# Designing a nanobody against UPF0102 protein H0V00_01605

The target is UPF0102 protein H0V00_01605, from the Terrabacteria group.

Target sequence: MTRTARQGLGAAGERLARRHLEEQGFTFLAANWRYAGGELDLVMRDGDVLIFVEVKTRRGERLGAAEESLTPVQAGRLLRAAQLFLAARPEFADTFWRIDLMAITLGPSGAVSRLTHIPNAVQSP

Starting nanobody, numbered sequentially along the chain: QVQLVESGGGLVQAGDSLRLSCAASGLTSNTFAMGWFRQAPGREREFVASIILSDGGTYGTDSVKGRFAISRDNAKNTMYLQMNSLKPEDTAVYYCAAFRISAGGKVSLYWGQGTQVTVSS

This is the structural model for those sequences.
């Protein structure tokens, strides 16, 4: 898969993840928040909980265990990005927060063949 | 109890530099970040820069990028803001902040009293 096709696939997955979460009653706050050391794919709110969502998207027929989990390096980068997001926004004082993983597999037609939402995919140290 | 004391403010000319200090006491292991915010007269308090205590990662607002640098001396529990190429638009009260995860996983925020920075043209 080319680099441009992977970028397009990731963007499609993020849009689908956002739509899915909005259908579950989550409120959208931000997408693709970036800083020099990384990024956050989606920032959502569910009541008084702020939720940082990492979206992994692939084209294929099956998800593997690796796509439905985060490596320690990935988890550390997400935790750092979430903390920097919070440390810029005092309006989120007294707010709970967590980091979730959404794994999305698109079938040959581009339709969602599987969606897995893993709450609390990164534990606080 | 977390206590934050800012110092280093003053009156300077455009183009000058200043270094702000924030002496912290009562920081706990669940304090994850410190940062600088500023408030100009008649405006809302705005984010300037922050630093993650565990690994020193930093983030700063675009308007100060390349001019201001946040840093921390872990041994002294002191955070700094190096402000270079100061502009009249940087005039504000600068506040130190600390971010903590309280029992139950909520973000708690602590403020210092602020230090005035005035940049004349």
């Amino acid at each position: 898969m080319t680099r441009t096709a992977r970028q397009g696939l990731g963007a499609a997955g993020e849009r689908l993840a956002r739509r899915h979460l909005e259908e579950q009653g989550f409120t959208f706050l931000a997408a693709n928040w970036r800083y020099a050391g990384g990024e956050l794919d989606l920032v959502m709110r569910d009541g008084d909980v702020l939720i940082f969502v990492e979206v992994k998207t692939r084209r294929g027929e099956r998800l593997g265990a690796a796509e439905e989990s985060l490596t320690p390096v990935q988890a550390g980068r997400l935790l750092r990005a979430a903390q920097l997001f919070l440390a810029a926004r005092p309006e989120f004082a007294d707010t709970f927060w967590r980091i979730d993983l959404m794994a999305i597999t698109l079938g040959p037609s581009g339709a969602v063949s599987r969606l897995t939402h893993i709450p609390n995919a990164v534990q606080s140290p | 109890q977390v206590q934050l004391v800012e110092s280093g403010g003053g009156l300077v000319q455009a183009g000058d530099s200043l270094r702000l200090s924030c002496a912290a006491s009562g920081l706990t292991s669940n304090t994850f970040a410190m940062g600088w915010f500023r408030q100009a007269p008649g405006r809302e308090r705005e984010f300037v820069a922050s630093i993650i205590l565990s690994d020193g990662g930093t983030y700063g607002t675009d308007s100060v990028k390349g001019r201001f640098a946040i840093s921390r001396d872990n041994a002294k529990n002191t955070m700094y803001l190096q402000m270079n190429s100061l502009k009249p638009e940087d005039t504000a009260v600068y506040y130190c902040a600390a971010f903590r995860i309280s029992a139950g996983g909520k973000v708690s925020l602590y403020w210092g009293q602020g230090t005035q920075v005035t940049v004349s043209s």

All structures and outcomes here are computed, not measured by experiment.

## Round 1

How does changing the nanobody's CDR3 glycine 104 to proline affect binding? Negligibly, by prediction. Both residues only graze target Phe96. Nearby, binder Gly105 gains a backbone hydrogen bond to target Trp97 while Ile101 loses touch with it, so gains and losses may cancel. The starting design remains the baseline.

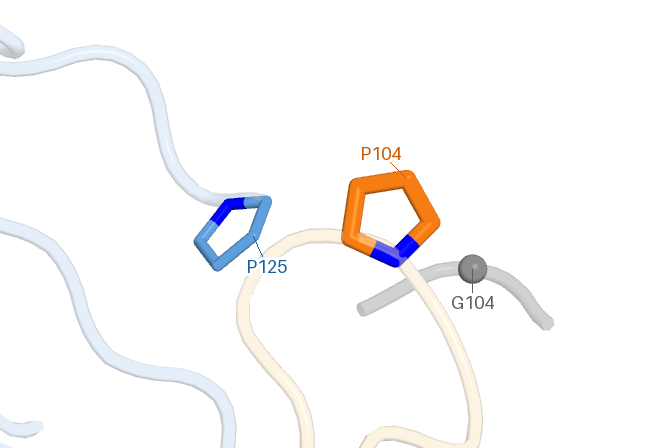
Glycine 104 to proline near Pro125, with the old residue gray, the new orange and the target blue. Here and below, any dashes link polar atoms that lie close in one sampled model; the text follows the consensus of the predictions, so the two can differ.

## Round 2

Would a variant combining phenylalanine 32 to valine (CDR1), tyrosine 59 to phenylalanine (CDR2) and lysine 106 to tryptophan (CDR3) be preferred? No, the baseline is predicted to bind far better. The original residues touch target Gln83, the Trp33/Tyr35 patch and the Asp94–Phe96 strand, respectively. The variant cannot be placed reliably, and no single substitution can be blamed.

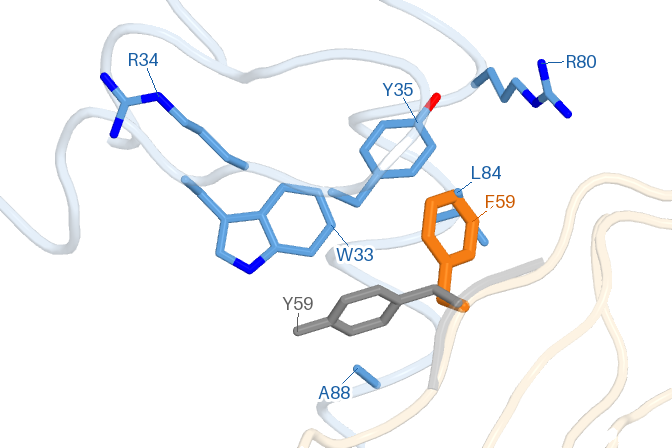
Tyrosine 59 to phenylalanine, overlaid on the earlier pose near target Trp33, Tyr35, Leu84 and Ala88.

## Round 3

Can changing CDR3 phenylalanine 99 to leucine improve on the baseline? No, predicted binding falls short. Leucine still meets the target's helical Ala87, but binder Ser50 loses that contact and Val107 loses its backbone hydrogen bond to target Thr95. The ring may help support its neighbours here.

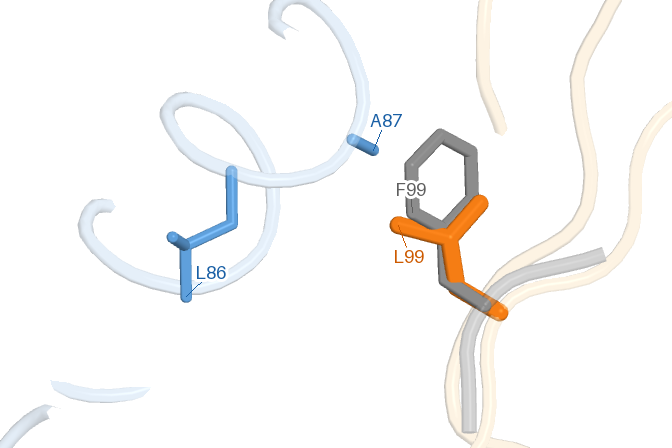
Phenylalanine 99 to leucine beside target Leu86 and Ala87.

## Round 4

Should CDR2 glycine 57 to threonine count as a gain? Yes, it gains predicted binding and becomes the baseline. Glycine only skims target Arg80 and Leu84, whereas threonine rests against target Tyr35. This added packing apparently outweighs binder Tyr59 losing target Ala88.

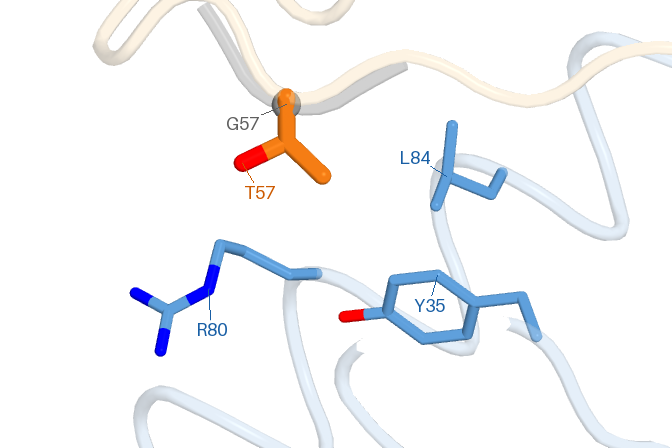
Glycine 57 to threonine among target Tyr35, Arg80 and Leu84.

## Round 5

Is complex formation favored or disfavored by changing CDR3 leucine 109 to tyrosine? Disfavored, in the model. Tyrosine keeps leucine's contacts with target Pro90 and Ala93, reaches Ala87 and hydrogen-bonds to the backbone of Leu86 and Arg89. However, binder Ile52 loses target Gln83, and Val107 loses its bond to Thr95. The larger ring may push the binder out of position.

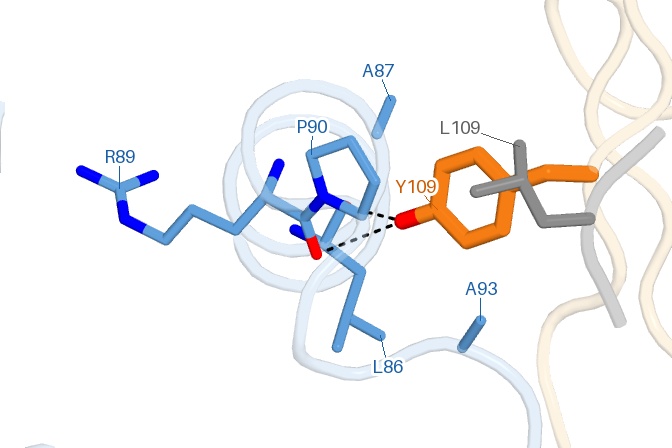
Leucine 109 to tyrosine among target Leu86, Ala87, Arg89, Pro90 and Ala93.

## Round 6

What is the impact of CDR2 isoleucine 52 to leucine? It is predicted to be positive, and the baseline now carries both Leu52 and Thr57. Leucine retains target Gln83 and Leu84 and adds Arg80, while binder Tyr59 regains target Ala88. Branching farther from the backbone probably fits this helix face better.

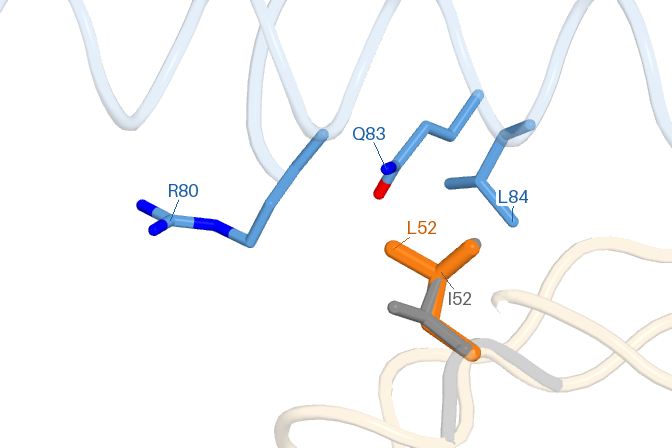
Isoleucine 52 to leucine against target Arg80, Gln83 and Leu84.

## Round 7

Would changing CDR3 lysine 106 to arginine be preferred? No, neither version is predicted to bind better, so lysine stays. Both lie along target Asp94–Phe96. Arginine adds a salt bridge to target Asp48 and a hydrogen bond to Asp94's backbone, but competition from water may limit their value.

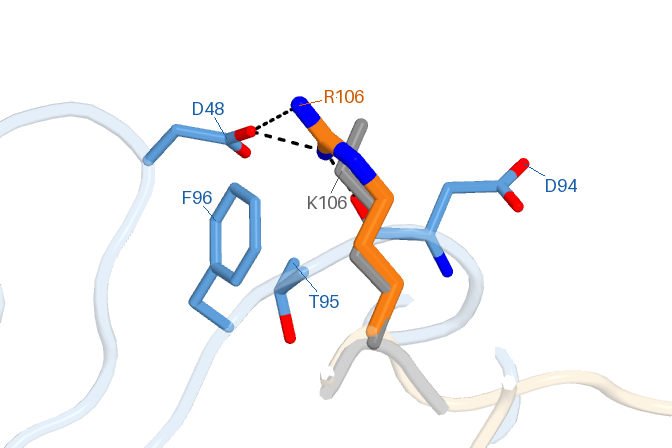
Lysine 106 to arginine near target Asp48, Asp94, Thr95 and Phe96.

## Round 8

Can the CDR3 isoleucine 101 to phenylalanine variant out-bind the baseline? No, they tie in the prediction, and isoleucine stays. The ring keeps target Trp97 and extends to Gln83 and Pro125. There seems to be room for bulk, but no reward for it.

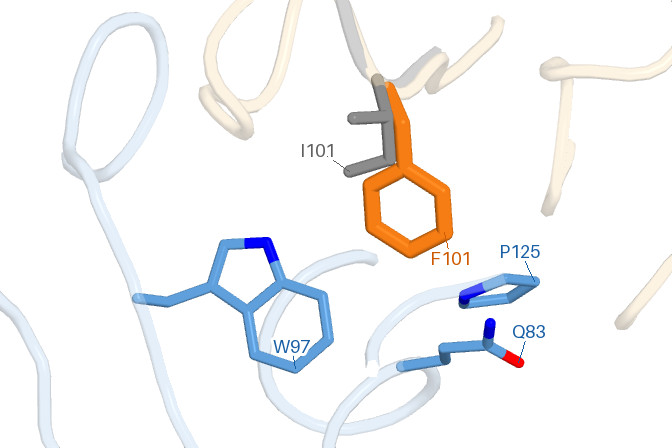
Isoleucine 101 to phenylalanine among target Gln83, Trp97 and Pro125.

## Round 9

Is CDR3 glycine 104 to aspartate a gain? No, computed binding is unchanged, and glycine stays. Aspartate likewise only brushes target Phe96, and its charge finds no partner, suggesting a peripheral position.

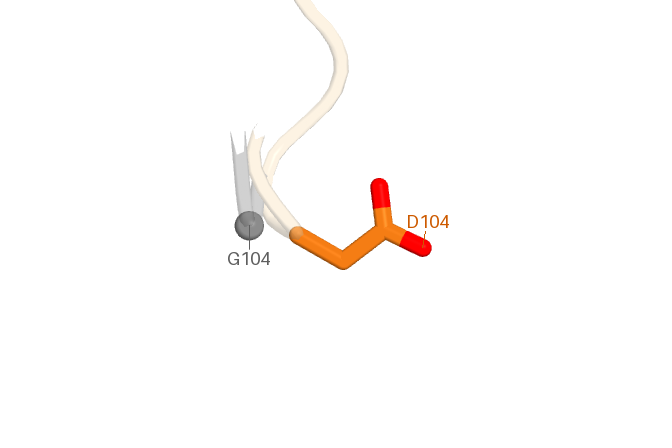
Glycine 104 to aspartate, with no target residue close enough to show.

## Round 10

Does CDR2 aspartate 55 to asparagine favor or disfavor the complex? Neither, by prediction, so aspartate stays. The neutral amide gives up the salt bridge to target Arg80 and hardly reaches it, implying that this charge pair contributes little.

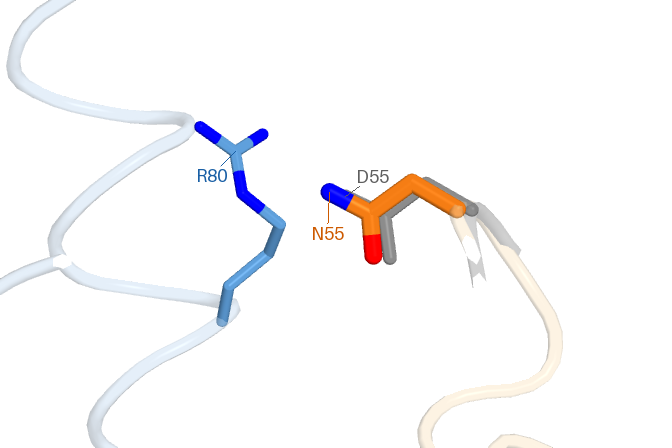
Aspartate 55 to asparagine beside target Arg80.

## Round 11

What is the effect of combining CDR2 aspartate 55 to lysine with CDR3 glycine 105 to leucine and valine 107 to asparagine? Strongly negative, by prediction, with no trustworthy binding arrangement. Lysine could repel target Arg80, leucine could crowd the Thr95–Trp97 strand, and asparagine replaces a hydrophobic contact with target Leu86. These possible causes cannot be separated, and the baseline stands.

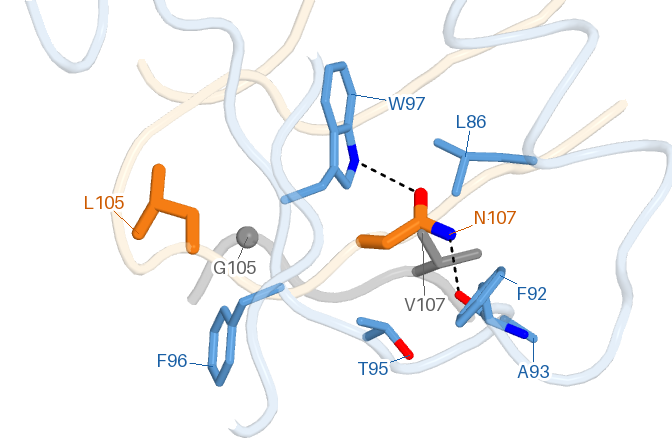
Valine 107 to asparagine and glycine 105 to leucine near target Leu86, Ala93 and Thr95–Trp97.

## Round 12

Would three CDR2 substitutions together be preferred: serine 50 to threonine, leucine 52 to arginine and threonine 57 to aspartate? No, the baseline is expected to bind far better, and the variant's placement is uncertain. The originals touch target Ala87, the Arg80–Leu84 helix face and Tyr35, respectively. Introducing charges at these packing sites may be costly, though no substitution is isolated.

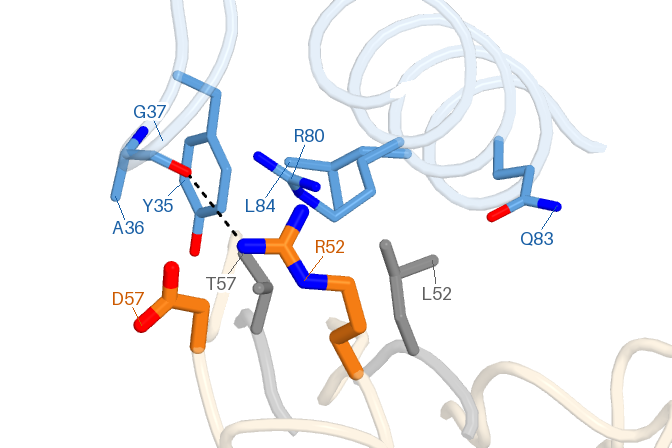
Leucine 52 to arginine and threonine 57 to aspartate near target Tyr35, Arg80, Gln83 and Leu84.

## Round 13

Can a CDR3 with phenylalanine 99 to threonine, glycine 104 to methionine and lysine 106 to tyrosine beat the baseline? No, it is a predicted tie and is not kept. Threonine still touches target Ala87, methionine skims Phe96 and tyrosine follows Asp94–Phe96. The contacts do not explain why losing the ring is tolerated here, though the other substitutions might compensate.

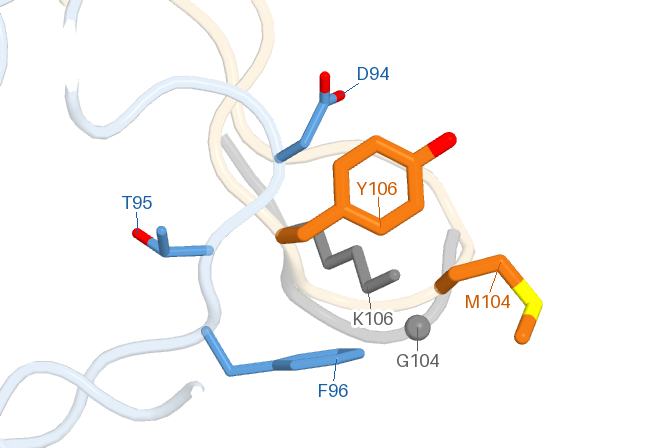
Lysine 106 to tyrosine and glycine 104 to methionine along target Asp94–Phe96.

## Round 14

Does CDR2 tyrosine 59 to phenylalanine gain binding on its own? No, it is predicted to be neutral, and tyrosine stays. Either ring contacts target Trp33, Tyr35, Leu84 and Ala88. The hydroxyl appears dispensable, so its removal alone probably does not explain round 2.

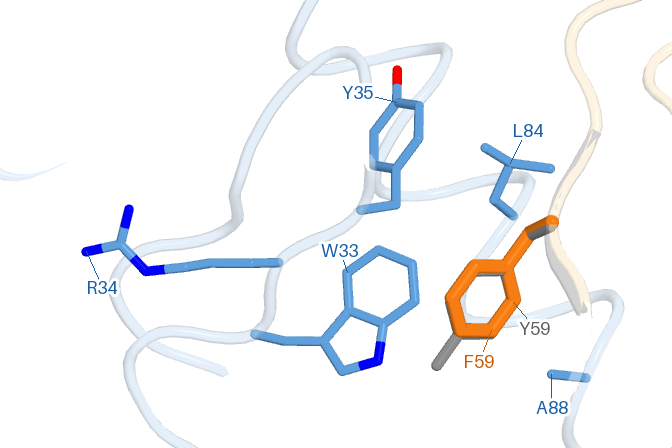
Tyrosine 59 to phenylalanine among target Trp33, Tyr35, Leu84 and Ala88.

## Round 15

Is the complex favored or disfavored by CDR2 threonine 57 to arginine together with CDR3 lysine 106 to arginine and leucine 109 to tyrosine? Strongly disfavored in the model, so the baseline holds. Arg57 reaches target Tyr35 and Gly37, Arg106 follows Asp94–Phe96, and Tyr109 again bonds to the target backbone. Yet binder Ser50, Leu52 and Tyr59 each lose contact with part of the target helix. Round 5 makes Tyr109 a suspect, though Arg57 may contribute.

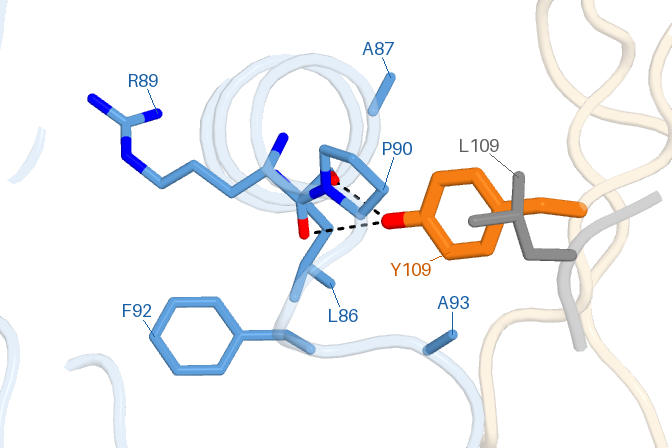
Leucine 109 to tyrosine near target Leu86, Arg89, Pro90 and Ala93.

## Round 16

How does CDR3 phenylalanine 99 to alanine affect binding? Negatively, by prediction, so phenylalanine stays. Alanine scarcely reaches target Ala87, while binder Ser50 and Tyr59 lose target Ala87 and Ala88, respectively. The ring again seems useful, although round 13 suggests this depends on context.

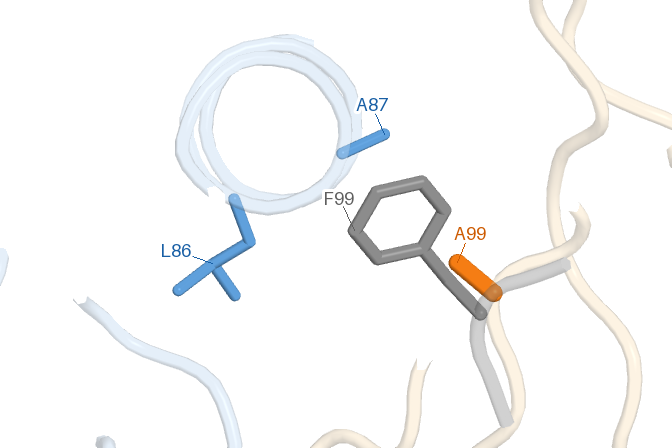
Phenylalanine 99 to alanine beside target Leu86 and Ala87.

## Round 17

Would CDR2 tyrosine 59 to asparagine, with CDR3 isoleucine 101 to valine and leucine 109 to serine, be preferred? Yes, it is predicted to bind better and becomes the baseline. Asn59 keeps only target Tyr35 and Leu84, and Ser109 largely withdraws from Pro90 and Ala93. Val101 trades target Trp97 for Gln83 and Leu86, with its backbone hydrogen-bonding to Gln83. Binder Thr57, Phe99 and Ser102 newly engage target Arg80, Pro90 and Trp97, respectively, while Phe32 and Ser50 lose helix contacts. Smaller side chains may let the loops settle differently, but the credit belongs to the combination.

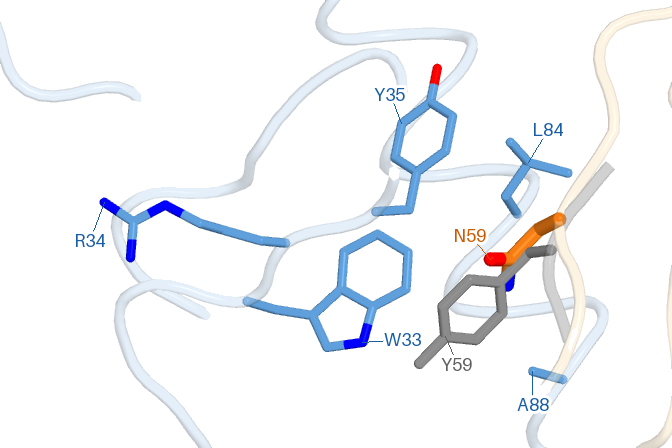
Tyrosine 59 to asparagine near target Trp33, Tyr35, Leu84 and Ala88.

## What does this target want from a binder?

The best design carries Leu52, Thr57, Asn59, Val101 and Ser109. It has a confidently modelled interface and is predicted to bind far better than the start.

Final sequence: QVQLVESGGGLVQAGDSLRLSCAASGLTSNTFAMGWFRQAPGREREFVASILLSDGTTNGTDSVKGRFAISRDNAKNTMYLQMNSLKPEDTAVYYCAAFRVSAGGKVSSYWGQGTQVTVSS

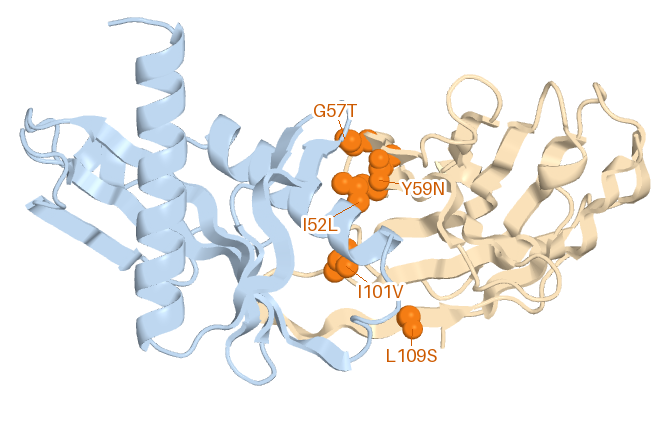
The final complex, with the target pale blue, the binder pale orange and the changed side chains as orange spheres.

The predictions favor snug, uncharged packing around the target's Arg80–Ala88 helix and neighbouring Tyr35, with leucine at binder position 52, threonine at 57 and phenylalanine at 99. The framework aromatics Phe37, Phe47 and Trp111 cover target Ala88 and Pro90, though they were never varied.

CDR3 supplies backbone hydrogen bonds to the target's Asp94–Trp97 strand, with hydrophobic Val107 against target Leu86 and Ala93. Smaller residues at binder positions 59, 101 and 109 are favored as a set. Position 104 is permissive, and salt bridges from 55 or 106 add little.

The predictions argue against tyrosine at 109, against shrinking 99 on its own, and against combinations that put charges at 52 and 57 or disturb 55, 105 and 107 together. Extra contacts are not enough by themselves, especially when they come at the expense of packing elsewhere.